The target is diazepam-binding inhibitor-like 5: MTLQVEFEQVAADVKKVKTRPVDQELLELYGLYKQATVGDNNTDKPGMLDMKGSAKWEAWNSRKGMSKDDAMTAYIALAKEVINKYGM

The starting nanobody, numbered sequentially along the chain: EVQLVESGGRLVRTGGSLRLSCAASGSTSLINMMGWFRQAPGKEREVVALIRTGSGETWHADFVKGRFTISRDNAKNTVYLQMNSLKPEDTAVYYCAALLLFRMSLYWGQGTQVTVSS

Folding the sequences together gives this model.
Amino acid sequence: MTLQVEFEQVAADVKKVKTRPVDQELLELYGLYKQATVGDNNTDKPGMLDMKGSAKWEAWNSRKGMSKDDAMTAYIALAKEVINKYGM
Amino acid sequence: EVQLVESGGRLVRTGGSLRLSCAASGSTSLINMMGWFRQAPGKEREVVALIRTGSGETWHADFVKGRFTISRDNAKNTVYLQMNSLKPEDTAVYYCAALLLFRMSLYWGQGTQVTVSS
């Protein structure tokens, strides 16, 4: 199983967990996913009234400089941990 | 987890001034933004002013521009709302709020009552 295929598999699986993960876990998964698929965050900060958008932006921006492959590897590890914690 | 404690709400006359304070405690290093909201009887809670803790960028609602100023104490995890030229329509419970890094919803204080008499 290639890195890309395993990444795609765990991304699909983590959506199937029995209990919604806490915000921190969801934001960390989101940030790593964006770093793995897009790369560095080069977008402007959302407006001050967009609280959810700000949280997502910060989660992605905090990964700047991480290679796409390193982000995939980190995502796979976190997604597996989340799946194990919440069950499928 | 963060606790927010507001203070400074009281009765003041129209045209008067008042300074509200909000002290944050707990995981304060995670606070990304703080602000003030207000809720008058029978109305929805509305945003008054916001400040980003990192950059110091501020935002103020149009209905308070020129009259209210949000600021932050650089040595403490405390934000202030300086309210000048107060009007009876500013009568409300004022709530401090904080947005934490890794959270998508606001933490709220208990509120402080501001009453502006004619």

All structures and outcomes here are computed predictions, and no binding has been measured.

The first candidate combines M33K and M104D. Binder Met33 in CDR1 rests against target Met48 and Met51, while Met104 in CDR3 contacts target Asp23, Leu27 and Lys52, with a backbone hydrogen bond to Asp23. Predicted binding is reduced, so the starting design remains the parent. No reliable pose emerges, but either charge may be costly to bury where a methionine sat.

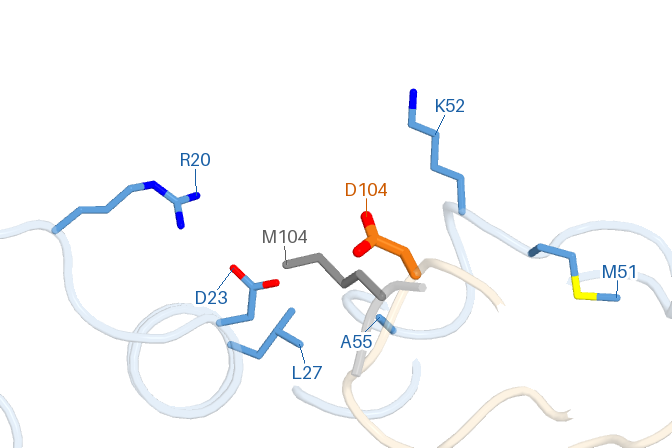
M104D near target Asp23, Leu27 and Lys52, with the old side chain gray, the new one orange and target residues blue. Here and below, any dashes link polar atoms that lie close in one sampled model; the text follows the consensus of the predictions, so the two can differ.

Next, M104D comes with S105K, changing the same methionine and a serine that only grazes target Asp23. The calculation disfavors the pair and cannot place it with confidence. Repulsion between the new aspartate and target Asp23 could explain both results so far.

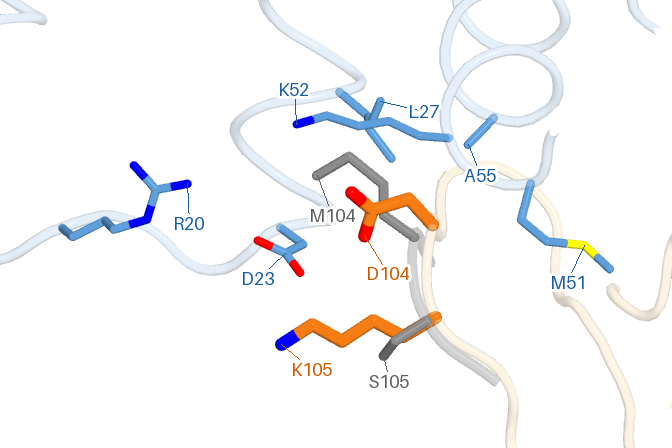
M104D and S105K beside target Arg20, Asp23 and Lys52.

M104F alone puts a ring where the methionine meets target Asp23, Leu27 and Lys52. Computed binding goes up, and this becomes the parent. Phe104 keeps those contacts and the backbone hydrogen bond and adds target Leu26, Ala55 and Lys56, while binder Phe102 picks up target Glu28. A nonpolar side chain seems to suit this helical patch.

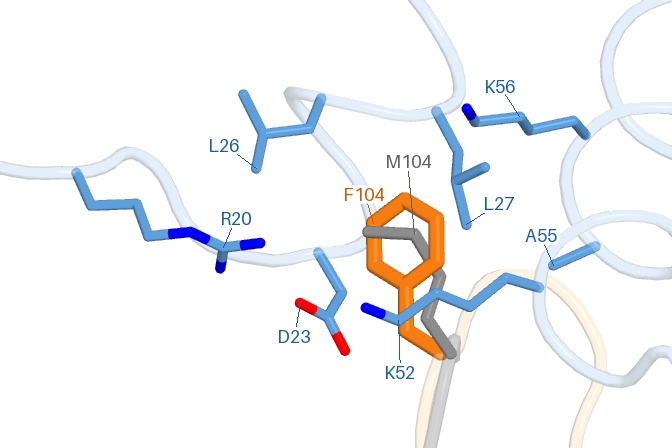
M104F among target Asp23, Leu26, Leu27, Ala55 and Lys56.

F102H and L106Y alter CDR3, where Phe102 touches target Gln24, Leu27, Glu28 and Ala59, and Leu106 touches target Met51. The candidate is far inferior by the score, and its pose is uncertain. Histidine may be too polar or tyrosine too bulky.

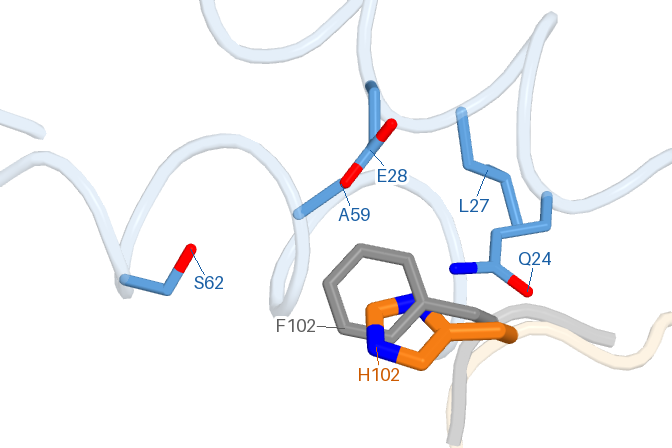
F102H near target Gln24, Leu27, Glu28 and Ala59.

R52I replaces a CDR2 arginine that lies along target Met48 and hydrogen-bonds to the backbone of Pro46, close to the like charge of Lys45. Predicted binding is sharply reduced, with no dependable pose. Isoleucine's side chain cannot donate that hydrogen bond, which probably matters more than any relief from repulsion.

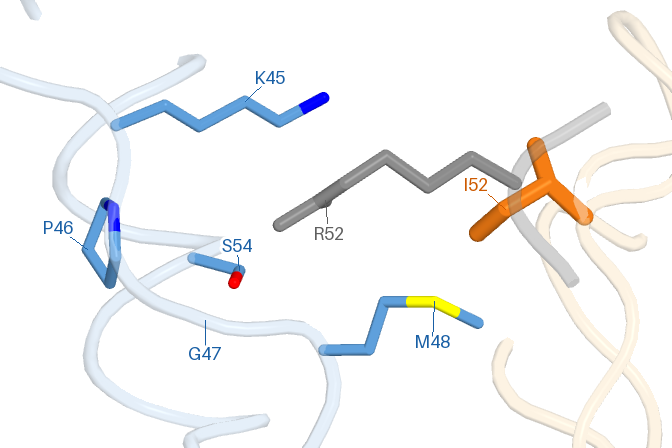
R52I beside target Lys45, Pro46 and Met48.

F102Y adds a hydroxyl to the ring that contacts target Gln24, Leu27, Glu28 and Ala59. Predicted binding is essentially unchanged, and the parent keeps phenylalanine. Tyrosine retains only Gln24 and Glu28, which suggests that an aromatic ring has some freedom in how it sits here.

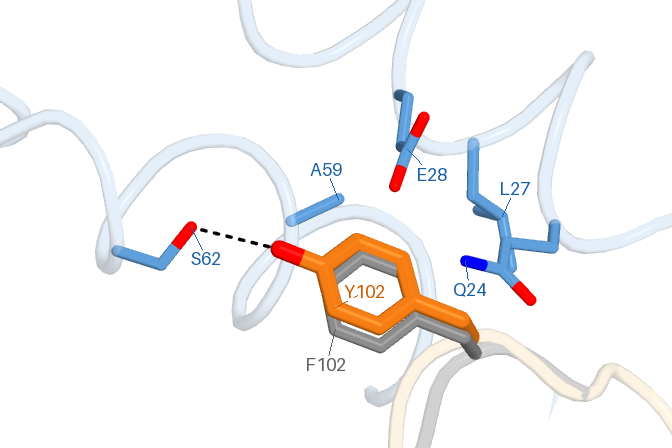
F102Y with target Gln24, Leu27, Glu28 and Ala59.

N32G and S105G remove side chains at the fringe: Asn32 brushes target Ser54 and Glu58, and Ser105 brushes target Asp23. The pair is strongly disfavored by the calculation and yields no trustworthy pose. Such light contacts do not explain the drop, though glycines may loosen the binder's loops.

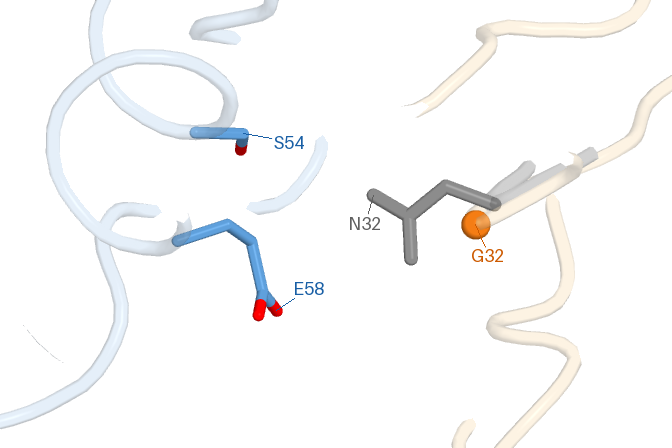
N32G near target Ser54 and Glu58.

In CDR2, L50V and W59Y shrink a leucine lying against target Met48 and Met51 and a tryptophan covering target Met48 and Leu49. Computed binding goes down. Tyr59 keeps the tryptophan's partners, but Val50 no longer reaches Met51, so thinner hydrophobic coverage is a plausible cause.

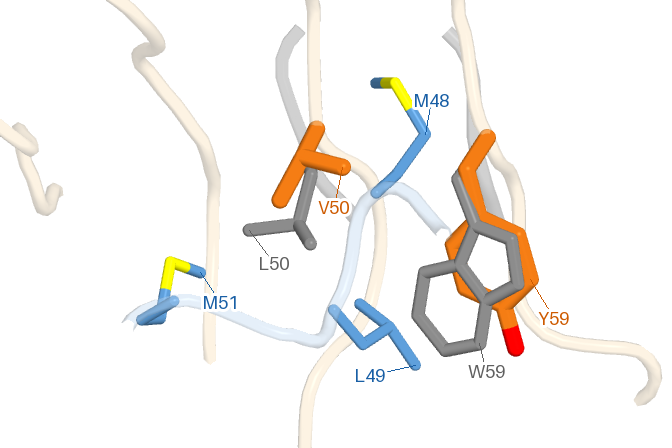
W59Y and L50V against target Met48, Leu49 and Met51.

M33L and L99R both change residues that touch target Met51, with Met33 also meeting target Met48. This candidate is superior by the score, and both substitutions carry forward. Both new side chains contact Met51, and Arg99 forms a salt bridge with target Glu58. Binder Asn32 gains a hydrogen bond to Glu58, and Leu50 reaches target Leu49. Meanwhile, binder Phe102 leaves target Gln24 and Glu28, and Phe104 loses its backbone hydrogen bond. The polar links to Glu58 may outweigh those losses, although neither substitution is tested alone.

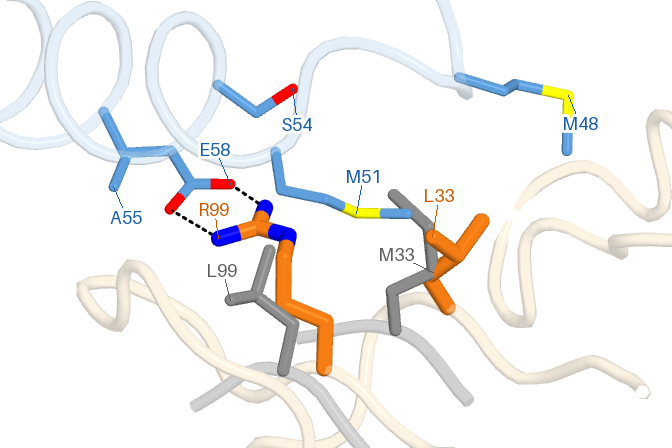
L99R and M33L near target Met48, Met51 and Glu58.

L33Y and F104H act on the leucine at target Met51 and the ring set among target Asp23, Leu27, Lys52, Ala55 and Lys56. Computed binding goes down steeply. Tyr33 shifts to target Met48, and His104 hydrogen-bonds to Asp23 and touches Met51 but gives up Leu27, Ala55 and Lys56. Binder Asn32 also loses its bond to target Glu58, and Trp59 its contact with Met48. The new hydrogen bond apparently cannot make up for the disturbed packing.

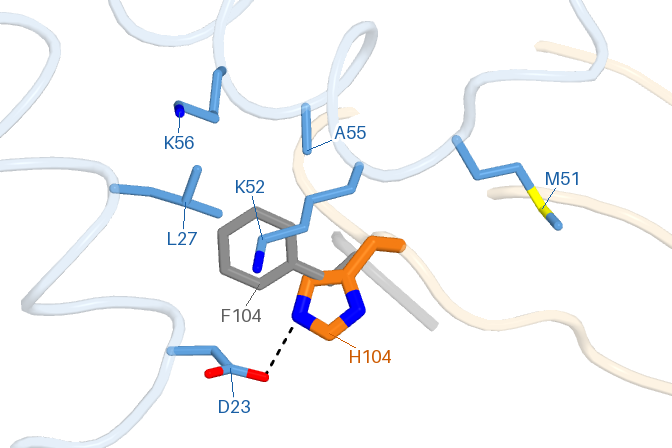
F104H among target Asp23, Leu27, Met51 and Lys52.

F102N is paired with L106Y. In this parent, Phe102 lies against target Glu58, Ala59 and Ser62, with a backbone hydrogen bond to Glu58, and Leu106 meets target Met51. Predicted binding is reduced. Asn102 keeps only the backbone bond, and although Tyr106 still meets Met51, binder Leu33 and Leu50 lose target Met51 and Leu49, respectively. The missing ring at 102 may account for part of the cost.

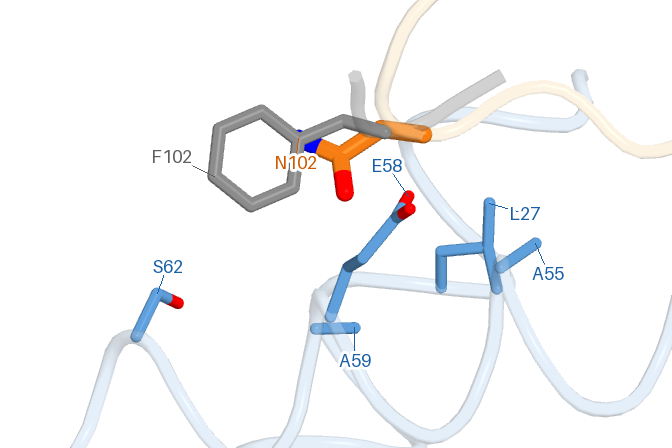
F102N beside target Glu58, Ala59 and Ser62.

R52Y and F104R replace the arginine at target Pro46 and Met48 and the phenylalanine in the patch around target Leu27. The calculation heavily disfavors them and settles on no clear pose. Tyrosine may miss the hydrogen bond to Pro46, and Arg104 would bring positive charge near target Lys52 and Lys56.

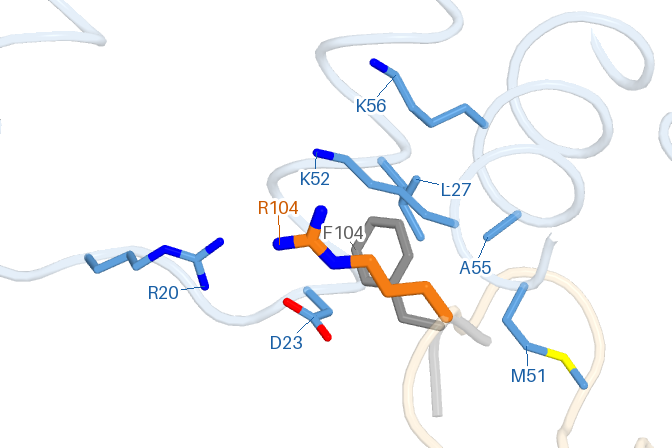
F104R near target Asp23, Leu27, Lys52 and Lys56.

T58M and R99H change a binder threonine that skims target Met48 and the arginine that contacts target Met51 and pairs with Glu58. The result is inferior by the score. His99 touches target Met51 and Ala55, but the salt bridge and binder Asn32's hydrogen bond disappear. Those losses seem to count for more than Phe102 regaining target Glu28 and Phe104 its backbone bond.

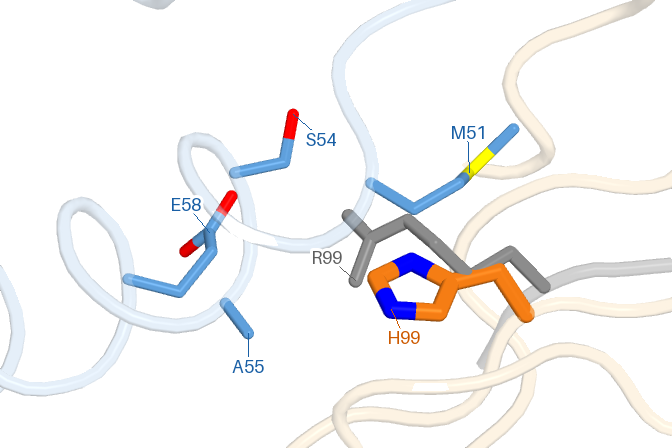
R99H with target Met51, Ala55 and Glu58.

L50V and R99G shorten the leucine on target Met48 and Leu49 and remove the side chain spanning target Met51 and Glu58. Predicted binding is greatly reduced, and the pose is unresolved. Glycine can supply neither the salt bridge nor arginine's packing, and the smaller valine may add to the loss.

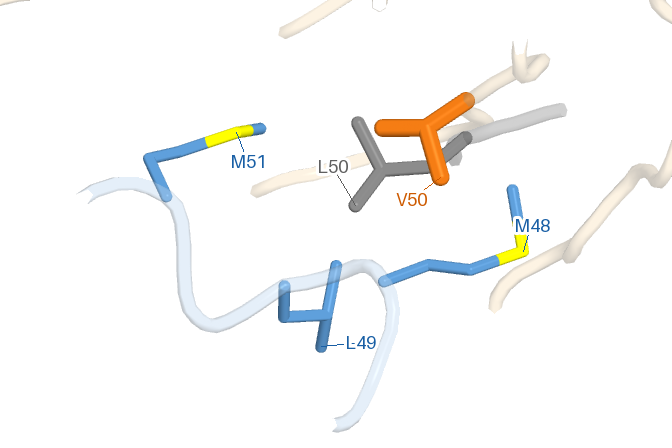
L50V beside target Met48, Leu49 and Met51.

F102L and F104D exchange both CDR3 phenylalanines, the first on target Glu58, Ala59 and Ser62, the second around target Asp23, Leu27 and Lys52. This candidate is far inferior by the score and cannot be placed reliably. Aspartate at 104 is again a suspect, though it has always come with another substitution.

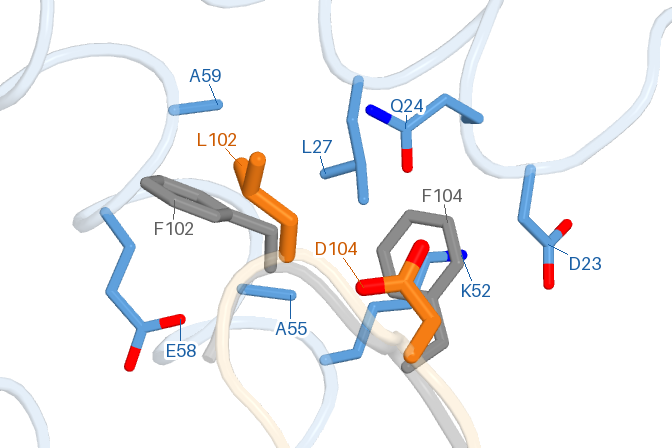
F102L and F104D laid onto the parent's pose, near target Asp23, Leu27, Glu58 and Ala59.

L101V trims a leucine touching target Glu58, while F104M restores methionine where the ring meets target Asp23, Leu27, Lys52, Ala55 and Lys56. Predicted binding is improved, making this the new parent. Val101 still touches Glu58, Met104 keeps Asp23, Leu27 and Lys52, and binder Leu33 gains target Met48. The contacts do not readily explain the gain. Since phenylalanine was preferred earlier, the better nonpolar residue at 104 may depend on its neighbors, or valine may supply the benefit.

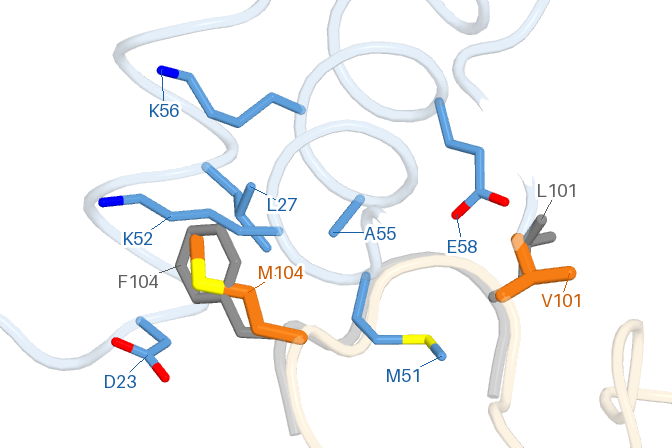
F104M and L101V with target Asp23, Leu27, Lys52 and Glu58.

N32Y and F102L replace residues that both hydrogen-bond to target Glu58, with Phe102 also resting on target Ala59 and Ser62. Computed binding goes down. Tyr32 merely leans on Glu58, and Leu102 sits against target Leu27, Glu28 and Ala59. Binder Arg52 approaches the like-charged target Lys45, and Arg99 bonds to the backbone of target Met51. Binder Leu33 loses target Met48, and Val47 and Leu50 lose target Leu49. The lost bonds to Glu58 and the looser grip on the target loop may both contribute.

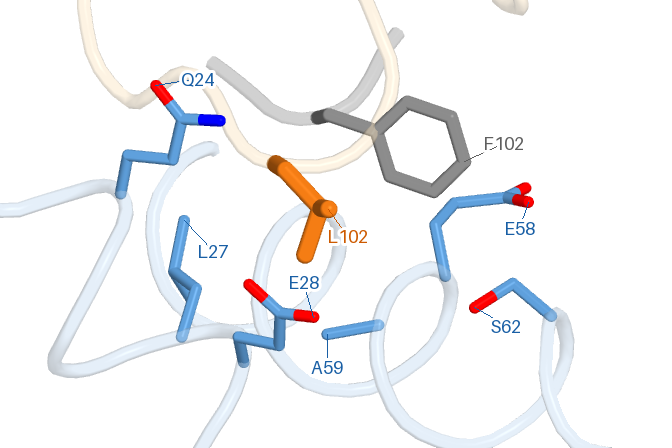
F102L near target Leu27, Glu28, Glu58 and Ala59.

E57F and W59R alter CDR2, where Glu57 touches target Met48 and Trp59 covers both Met48 and Leu49. The pair is strongly disfavored by the calculation, with no credible pose. Arginine is probably a poor replacement for a broad ring on this greasy loop, though Phe57 could share the blame.

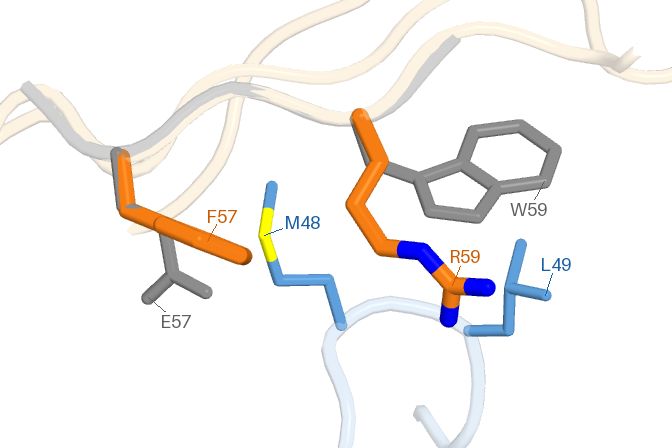
W59R and E57F laid onto the parent's pose, beside target Met48 and Leu49.

R99Y alone replaces the arginine that lies along target Met51 and Ser54 and pairs with Glu58. Predicted binding is much reduced, leaving no well-defined pose. Together with the histidine and glycine candidates, this suggests that the position benefits from a long, positive side chain.

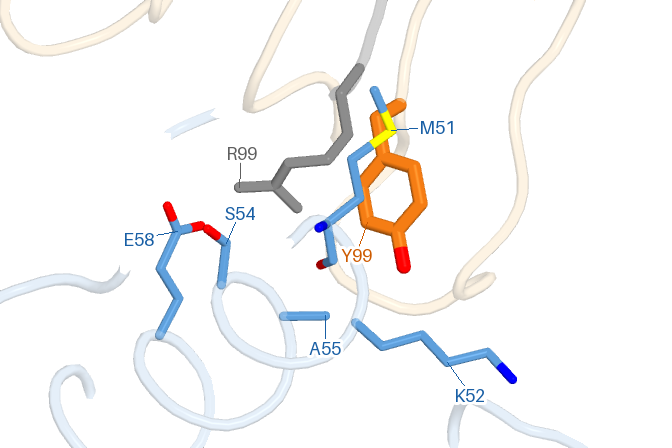
R99Y near target Met51, Ser54 and Glu58.

The best design overall carries M33L, L99R and L101V, with position 104 back at methionine. It is far superior to the start by the score, and its predicted interface is moderately confident.

Its sequence is: EVQLVESGGRLVRTGGSLRLSCAASGSTSLINLMGWFRQAPGKEREVVALIRTGSGETWHADFVKGRFTISRDNAKNTVYLQMNSLKPEDTAVYYCAARLVFRMSLYWGQGTQVTVSS

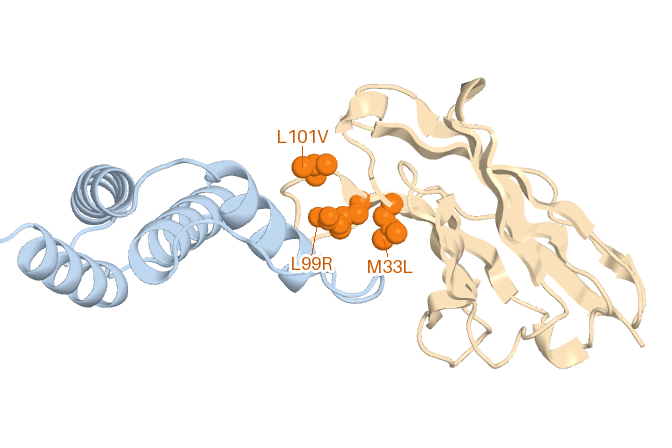
The final complex, with the target pale blue, the binder pale orange and side chains that differ from the start as orange spheres.

The predictions favor a binder that surrounds target Met48, Leu49 and Met51 with hydrophobic side chains, here Leu33, Val47, Leu50, Trp59 and Leu106, while binder Arg52 hydrogen-bonds to the backbone of target Pro46. At target Glu58, they favor a salt bridge from Arg99 and a hydrogen bond from Asn32, with Val101 and an aromatic residue such as Phe102 alongside. Binder position 104 does best with methionine or phenylalanine against target Asp23, Leu27 and Lys52.

The clearest things to avoid are R52I and R99Y, each strongly disfavored alone. Paired substitutions also argue, less directly, against charged or polar residues at 104, giving up the phenyl ring at 102, tyrosine at 106, smaller or charged residues in place of Leu50 and Trp59, and new glycines in the binding loops.